The starting design is a minibinder of 86 residues, modelled with its first and fourth helices against signal peptidase I from Paenibacillus wynnii.

Target: MKAEYYSAAICRAMDRLGFIELRSTGTSMFPFIHERDTCFFRSFEPTHVKPGDVLLFINDEGALVCHRVIKVNKEHNEAPAFIICKGDTNLLPDPPVPSGQVIGKLTHIRKRWLTLSPDNGLGRLWGKLIIGMPPFAYILHRVARLYRWRSNYLSTRP

Starting design: MSKKEWKEELIKAADFIARLFGKEREEFAKRIKEAISNFDGSPEDLIKELKKLAPKMKDPQNRNILQLLIYFLYDLLEMMKAEEAA

Predicted structure:
């Protein structure tokens, strides 16, 4: 109840703001999104959602999650009731995401020397690989574990 | 919604919004909650002050928190006006 109230208010605020910039934390979208990358989101349009899109949503625990759409049950030009997302390095999908809990869609990622987008170029190709090749996701999961271990070692100093 | 209630709701919203942007925002959230609690103006006055403060934030996450708070406060203000008209 309480989390749903604030989630709805934030979605309305996002619609009015139109655009939001976030610095990435975590490793679930590695290497597409690195820690410290700047991610840019705009208002979510449920009728246009497709596999490969990267969404910013509030999960059932009240946490902000940025994960890739891997499946959408679209019927007859309707907004989907829920969307299936997964972190690129995760082995399992997230719990189904209600459309009303999505607060934004990733437009691009600003890195030190380049910009990636899930909608074109290398970013689009990456999304197709993640969705279409399950063994690739397993390998990426293993690589991401090593990356997290190294990052934790470097960042756990007092 | 009364003056006391809008501050309480805004403080809860600040806490929720800051947690969305990560636990490293705990200190910023504390400062914002204290500022809201101690503020002696109307909701409109607070919106004005937050709009001045938000562009001064160098950290995009802190700017995001303030911007979302501004629009949440607009929502509270609309609810308060609707209650007065009823």
């Amino acid at each position: 109840m309480k989390a749903e109230y604030y989630s709805a208010a934030i979605c309305r605020a996002m619609d009015r703001l139109g655009f939001i910039e976030l610095r990435s934390t975590g490793t679930s979208m590695f290497p597409f999104i690195h820690e410290r990358d700047t991610c840019f989101f705009r208002s979510f349009e449920p009728t246009h959602v497709k596999p490969g899109d990267v969404l910013l949503f509030i999960n059932d625990e009240g946490a902000l999650v940025c994960h890739r759409v891997i499946k959408v049950n679209k019927e007859h030009n309707e907004a989907p009731a829920f969307i299936i997302c997964k972190g690129d390095t995760n082995l399992l999908p997230d719990p189904p995401v209600p459309s009303g809990q999505v607060i934004g869609k990733l437009t691009h990622i600003r890195k030190r020397w380049l910009t990636l987008s899930p909608d074109n170029g290398l970013g689009r190709l990456w999304g197709k690989l993640i969705i279409g090749m399950p063994p690739f996701a397993y390998i990426l999961h293993r690589v991401a574990r090593l990356y997290r271990w190294r990052s934790n070692y470097l960042s756990t100093r007092p | 919604m009364s003056k006391k209630e809008w501050k309480e709701e805004l403080i809860k919203a600040a806490d929720f919004i800051a947690r969305l942007f990560g636990k490293e925002r705990e200190e910023f959230a504390k400062r914002i909650k204290e500022a809201i609690s101690n503020f002696d103006g109307s909701p409109e006055d607070l919106i004005k002050e937050l709009k001045k403060l938000a562009p001064k934030m160098k950290d995009p996450q802190n700017r995001n928190i303030l911007q979302l708070l501004i629009y949440f406060l607009y929502d509270l203000l609309e609810m308060m006006k609707a209650e007065e008209a009823a």

From helix 1, binder F16 rests on target A3, Y6, I10 and I58, while binder L20 and F21 meet the strands around target L64. From helix 4, binder Q61 and N64 hydrogen-bond to the backbone of target R23 and E21, respectively. Binder Y71 and F72 lie along a target helix, and binder D75 forms salt bridges with target R12 and R16.

All structures and effects described here are computed predictions about the interface, not measurements. Each step mutates the binder and is compared with the incumbent, the best design so far.

## Step 1: Y71->S

Problem: What happens when Y71 in helix 4 shrinks to serine?

Solution: Y71->S is predicted to be neutral, so the incumbent stays. Tyrosine packs against target A13, R16 and L17. Serine keeps A13 and hydrogen-bonds to R16, which may offset the lost packing.

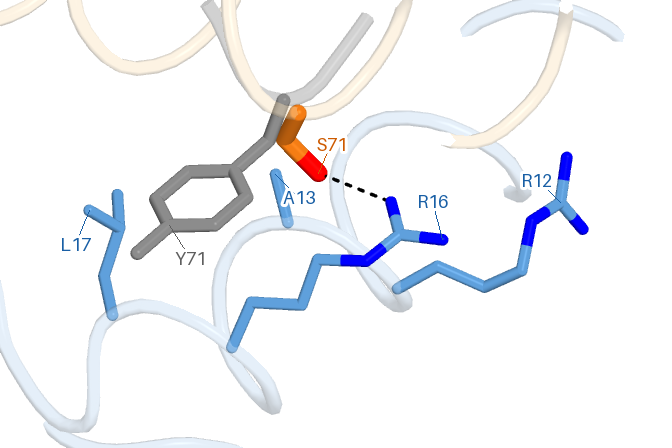
Y71->S beside target R12, A13, R16 and L17, with the old side chain gray, the new one orange and the target blue. Here and below, any dashes link polar atoms that lie close in one sampled model; the description keeps to bonds found in a majority of the models.

## Step 2: E9->G

Problem: How does glycine fare in place of E9 in helix 1?

Solution: E9->G underperforms in silico and is dropped. The hydrogen bond to target Y6 disappears, as does binder A13's packing on that ring. Glycine's flexibility may also loosen the helix.

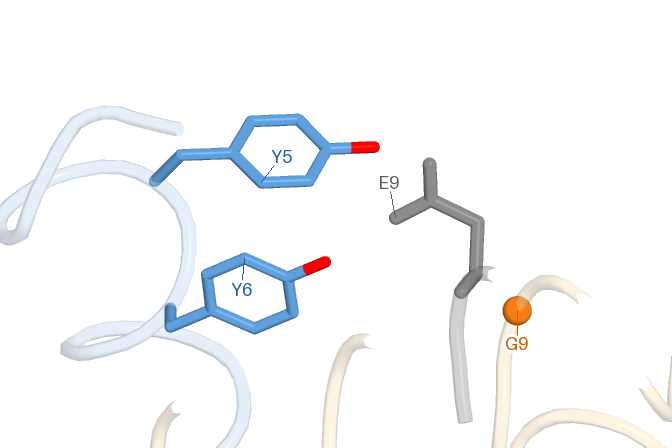
E9->G near target Y5 and Y6.

## Step 3: L20->P

Problem: What does proline do at position 20 in helix 1?

Solution: L20->P is predicted to diminish binding sharply and is discarded. Leucine sits against target I58, A63 and L64, whereas the mutant cannot be placed reliably. Proline lacks a backbone NH and probably distorts the helix.

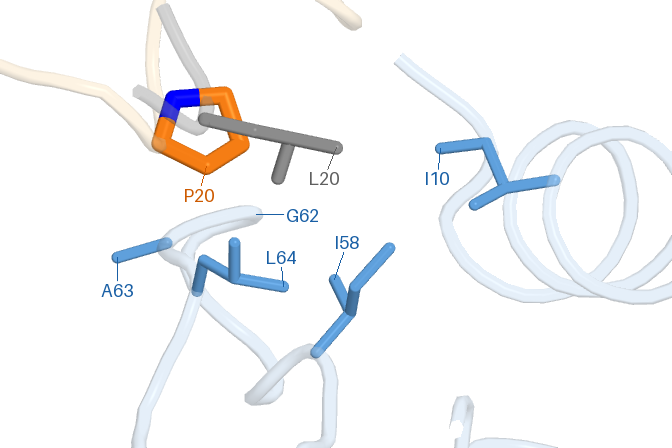
L20->P near target I10, I58, G62, A63 and L64.

## Step 4: L76->I

Problem: Does it matter which isomer occupies position 76 in helix 4?

Solution: The predicted effect of L76->I is negative, so leucine remains. Leucine only grazes target Y5, isoleucine makes no lasting contact, and binder A13 loses target Y6. These small changes explain little, though isoleucine's branching near the backbone may suit the helix less well.

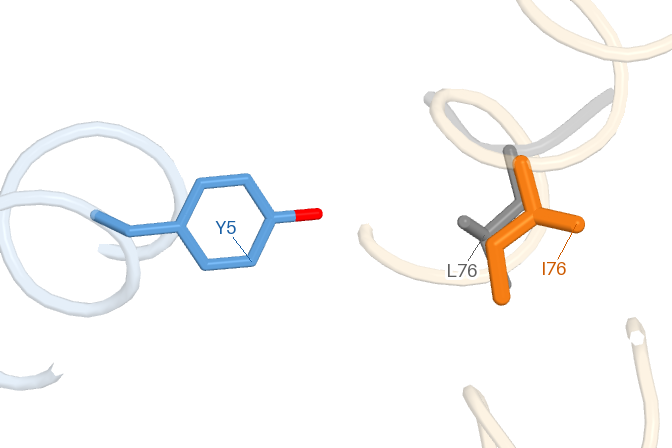
L76->I near target Y5.

## Step 5: Y71->E

Problem: How does an acid fare at position 71?

Solution: Y71->E makes the design far less likely to bind, by the model, and is rejected. Tyrosine's packing on target A13, R16 and L17 gives way to an uncertain binding mode. Since serine is tolerated, the likelier trouble is a charge beside nonpolar A13 and L17, even with R16 nearby.

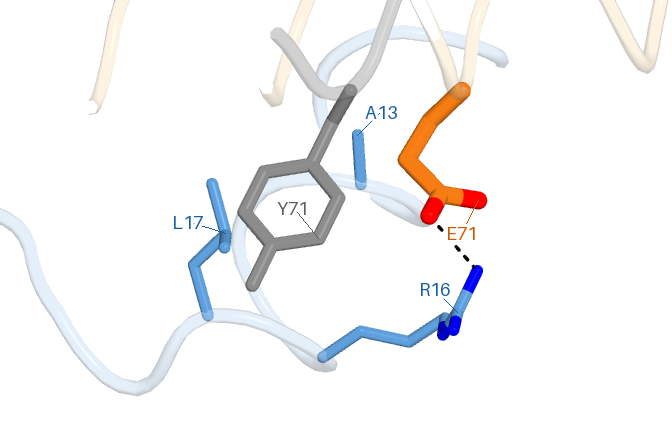
Y71->E near target A13, R16 and L17.

## Step 6: Q61->M + L68->Y

Problem: What follows from putting methionine at 61 and tyrosine at 68 in helix 4?

Solution: Q61->M + L68->Y is predicted to be deleterious and is not kept. Originally, Q61 hydrogen-bonds to the backbone of target R23, and L68 brushes target I10 and A13. Methionine's side chain cannot replace that bond, but with no dependable model of the complex, neither mutation can be singled out.

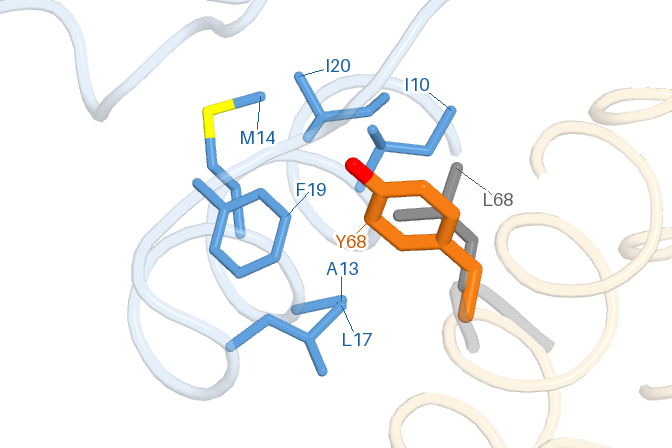
L68->Y near target I10, A13, M14, L17, F19 and I20.

## Step 7: P60->L

Problem: What changes when P60 in helix 4 becomes leucine?

Solution: P60->L is predicted to boost binding and enters the incumbent. Proline touches only target E21, while leucine also reaches L22. The longer nonpolar side chain plausibly covers more of this strand.

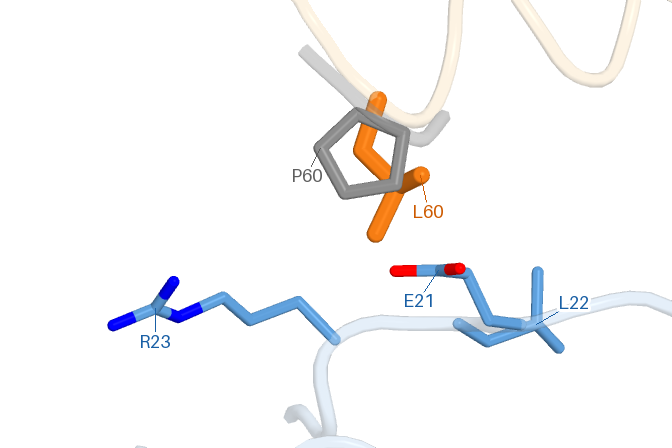
P60->L beside target E21, L22 and R23.

## Step 8: L20->F

Problem: How does an aromatic ring fare at position 20?

Solution: L20->F underperforms badly in silico, leaving the incumbent in place. Phenylalanine keeps leucine's contacts with target I58 and L64 and adds I10, but binder Y74 loses its packing on target R16. The ring may be too bulky here, shifting the binder's seating.

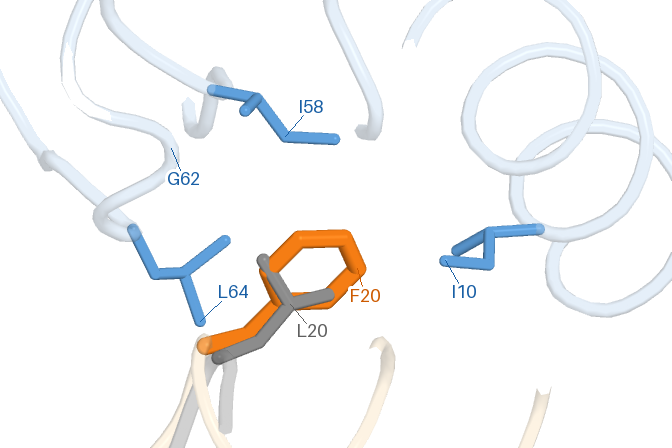
L20->F near target I10, I58, G62 and L64.

## Step 9: L20->A + Q61->N

Problem: What if the side chains at 20 and 61 both get shorter?

Solution: L20->A + Q61->N is predicted to be beneficial, and both mutations are carried forward. Alanine gives up target I58 but still packs on L64 and forms a backbone-to-backbone hydrogen bond with it. In the incumbent, Q61 only skims target L22 and R23, whereas asparagine packs against R23 and hydrogen-bonds to its backbone.

Elsewhere, binder F16, L60 and N64 gain target G62, R23 and L22, respectively. Binder F16 and I17 lose target I10, and binder E9 loses its bond to target Y6. Shorter side chains may let the binder settle closer to the strands, though the credit cannot be divided between them.

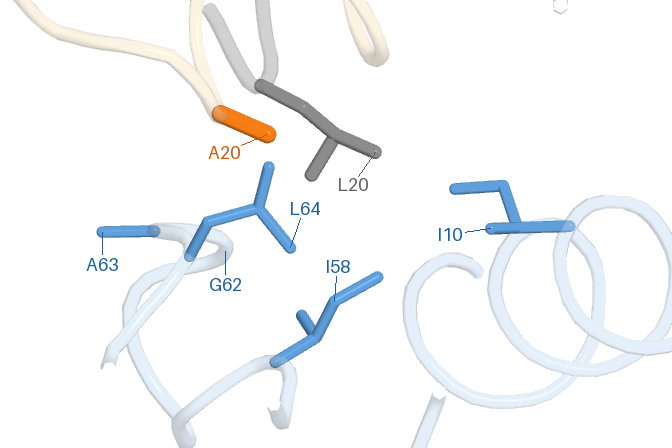
L20->A near target I10, I58, G62, A63 and L64.

## Step 10: K12->N

Problem: What is the effect of removing the charge of K12 in helix 1?

Solution: K12->N leaves predicted binding essentially unchanged and is not adopted. Both side chains make only glancing contact with target Y6, which suggests a peripheral position. Other contacts shift, including a gain around target I10, with no net benefit.

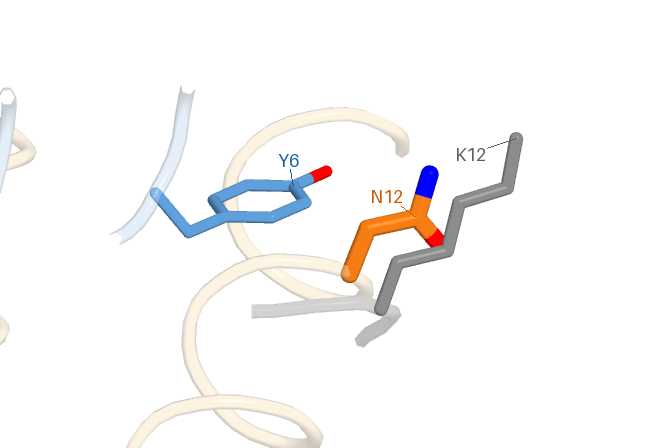
K12->N near target Y6.

## Step 11: L60->V + F72->L

Problem: How do smaller nonpolar residues fare at 60 and 72 in helix 4?

Solution: The predicted effect of L60->V + F72->L is strongly negative, and the incumbent holds. Valine keeps target E21 but loses L22 and R23. Leucine at 72 keeps target A9 but loses Y5 and Y6. Both cover less surface, so either or both could be responsible.

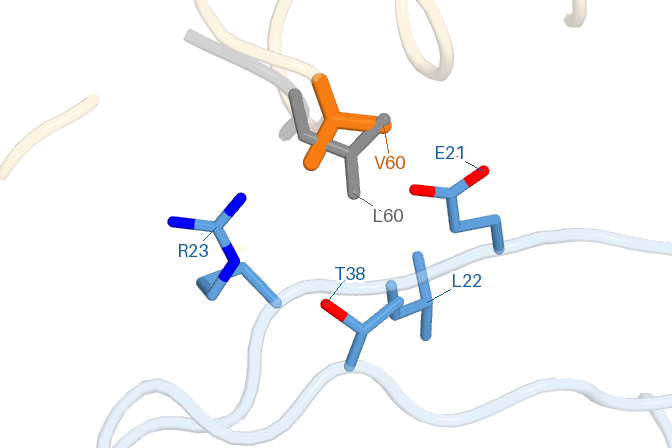
L60->V near target E21, L22, R23 and T38.

## Step 12: F72->M

Problem: What happens when methionine replaces the ring at 72?

Solution: F72->M is predicted to diminish binding and is set aside. Methionine retains target Y6 and A9 but lets go of Y5, and binder L60 and N61 lose their packing on target R23. A flexible chain probably matches the target's tyrosines less well than a flat ring does.

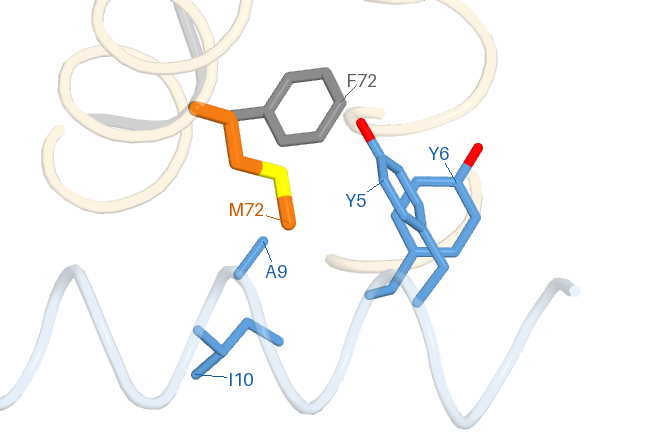
F72->M near target Y5, Y6, A9 and I10.

## Step 13: A13->V + F72->M

Problem: What if that methionine comes with valine at 13 in helix 1?

Solution: A13->V + F72->M underperforms severely in silico and is discarded. Valine touches target Y6, as alanine does, but M72 now sits on target A9 and I10, away from both tyrosines. The drop exceeds that of F72->M alone, suggesting that valine adds harm in this pairing, perhaps by crowding Y6.

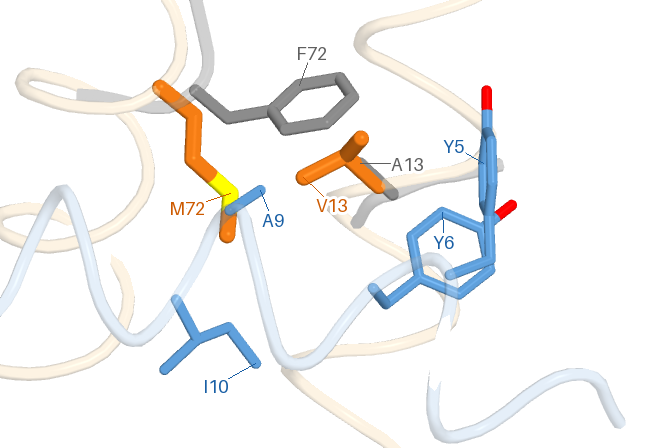
F72->M and A13->V near target Y5, Y6, A9 and I10.

## Step 14: E78->D

Problem: Does the length of the acid at 78 in helix 4 matter?

Solution: E78->D is predicted to be neutral, and glutamate stays. The shorter aspartate loses the salt bridge to target R16. That bridge seems dispensable, possibly because binder D75 also pairs with this arginine.

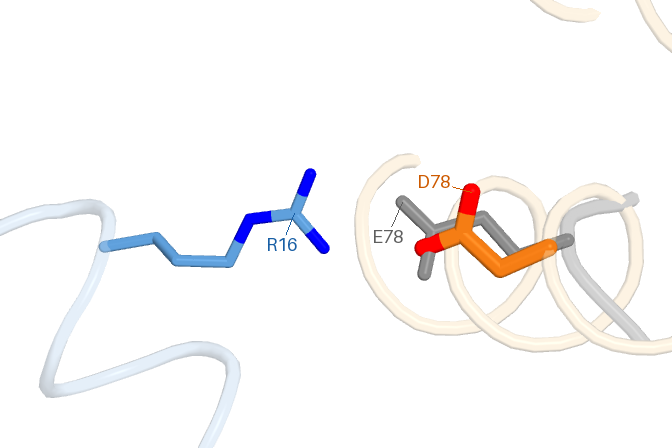
E78->D near target R16.

## Step 15: L68->Y

Problem: What does tyrosine at 68 do as a single mutation?

Solution: With L68->Y the design is less likely to bind, by the model, so leucine is retained. Tyrosine packs on target I10 and A13, which leucine hardly reaches. Some neighboring contacts form, but binder F16, N64 and Y71 lose target G62, I20 and L17, respectively. The polar hydroxyl may sit poorly in this nonpolar patch.

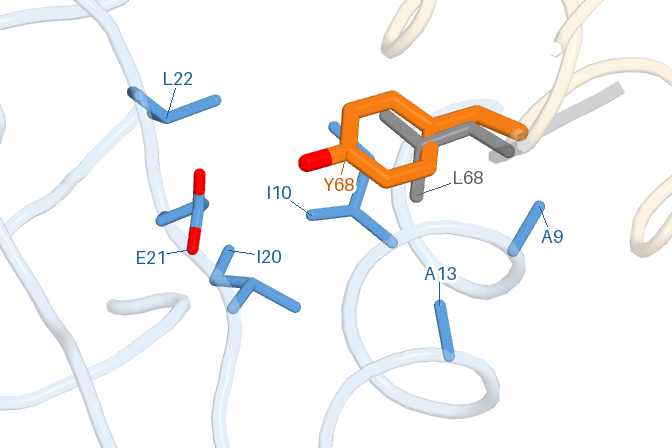
L68->Y near target A9, I10, A13, I20, E21 and L22.

## Step 16: K12->I + F72->D

Problem: How does isoleucine at 12 fare together with aspartate at 72?

Solution: K12->I + F72->D is predicted to be highly deleterious and is rejected. Isoleucine brushes target K2 as well as Y6, remaining peripheral like lysine. Aspartate loses phenylalanine's packing on target Y5, Y6 and A9, only grazing the tyrosines. Trading that ring for a charge is the likelier cause, although the mutations are not tested separately.

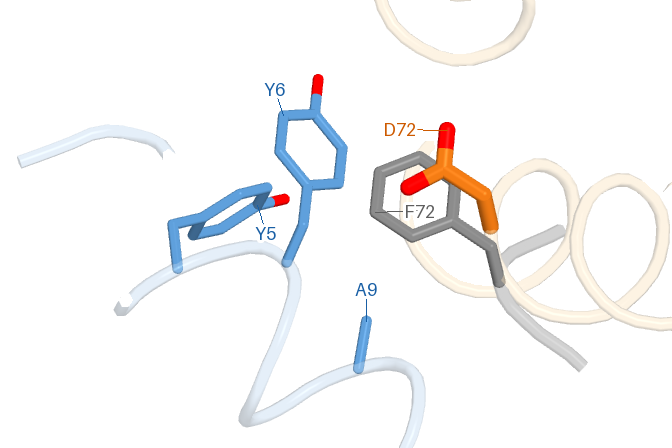
F72->D near target Y5, Y6 and A9.

## Step 17: F21->L

Problem: What results when F21 in helix 1 becomes leucine?

Solution: F21->L is predicted to diminish binding greatly, so phenylalanine stays. The ring spans target L22 and L64, while leucine reaches only L64. Binder L60 and N61 also stop packing on target R23. The ring's full reach appears necessary to bridge the two target leucines.

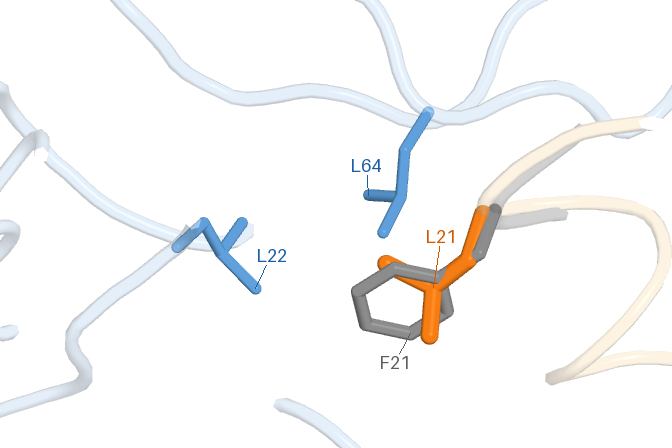
F21->L near target L22 and L64.

## Step 18: L68->F

Problem: How does phenylalanine fare at position 68?

Solution: L68->F outperforms in silico and joins the incumbent. Where leucine merely skims target I10 and A13, the ring packs on both and on I20. Binder F16 and I17 regain target I10, although binder L60 and N61 lose their packing on target R23. The contrast with tyrosine in the same incumbent suggests that this patch welcomes a ring but not its hydroxyl.

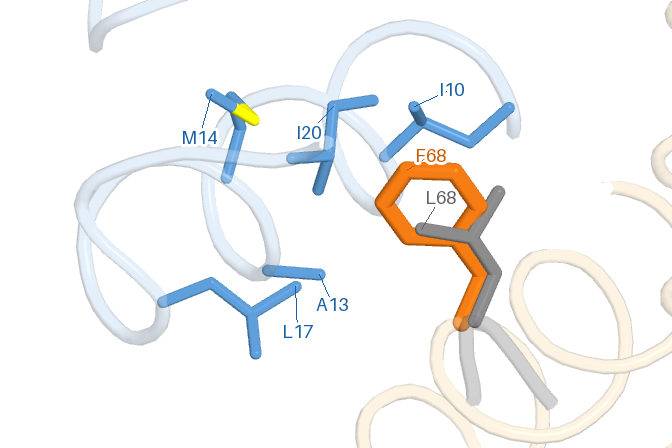
L68->F near target I10, A13, M14, L17 and I20.

## What the target wants

The best design overall carries L20->A + P60->L + Q61->N + L68->F. It is far more likely to bind than the starting design, by the model, and its interface is predicted with confidence.

Final design: MSKKEWKEELIKAADFIARAFGKEREEFAKRIKEAISNFDGSPEDLIKELKKLAPKMKDLNNRNILQFLIYFLYDLLEMMKAEEAA

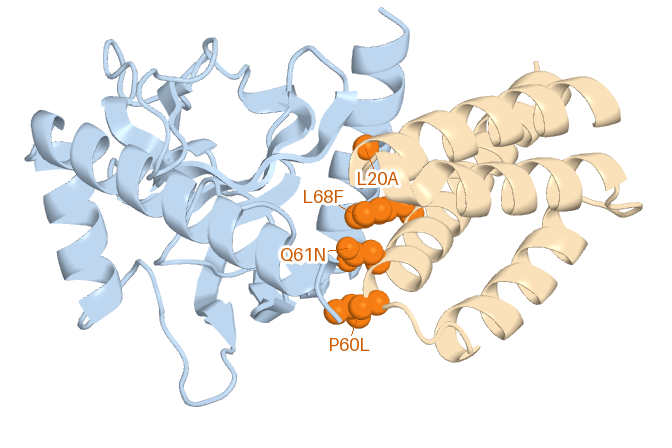
The final complex, with the target pale blue, the binder pale orange and side chains that differ from the start as orange spheres.

The predictions favor phenylalanine at three binder positions: 21 across target L22 and L64, 68 against target I10, A13 and I20, and 72 against target Y5, Y6 and A9. Binder F16 also packs broadly, though it is never varied.

Along the target's strands, they favor leucine at binder position 60, plus alanine at 20 paired with asparagine at 61, which hydrogen-bond to the backbone of target L64 and R23, respectively. Binder N64 and D75 supply further polar contacts, also untested. Binder positions 12, 71 and 78 tolerate asparagine, serine and aspartate, respectively, without predicted gain.

In the binder, the predictions argue against proline or phenylalanine at 20, leucine at 21, tyrosine at 68, glutamate at 71 and giving up the ring at 72. They also disfavor glycine at 9, isoleucine at 76 and, at least alongside M72, valine at 13.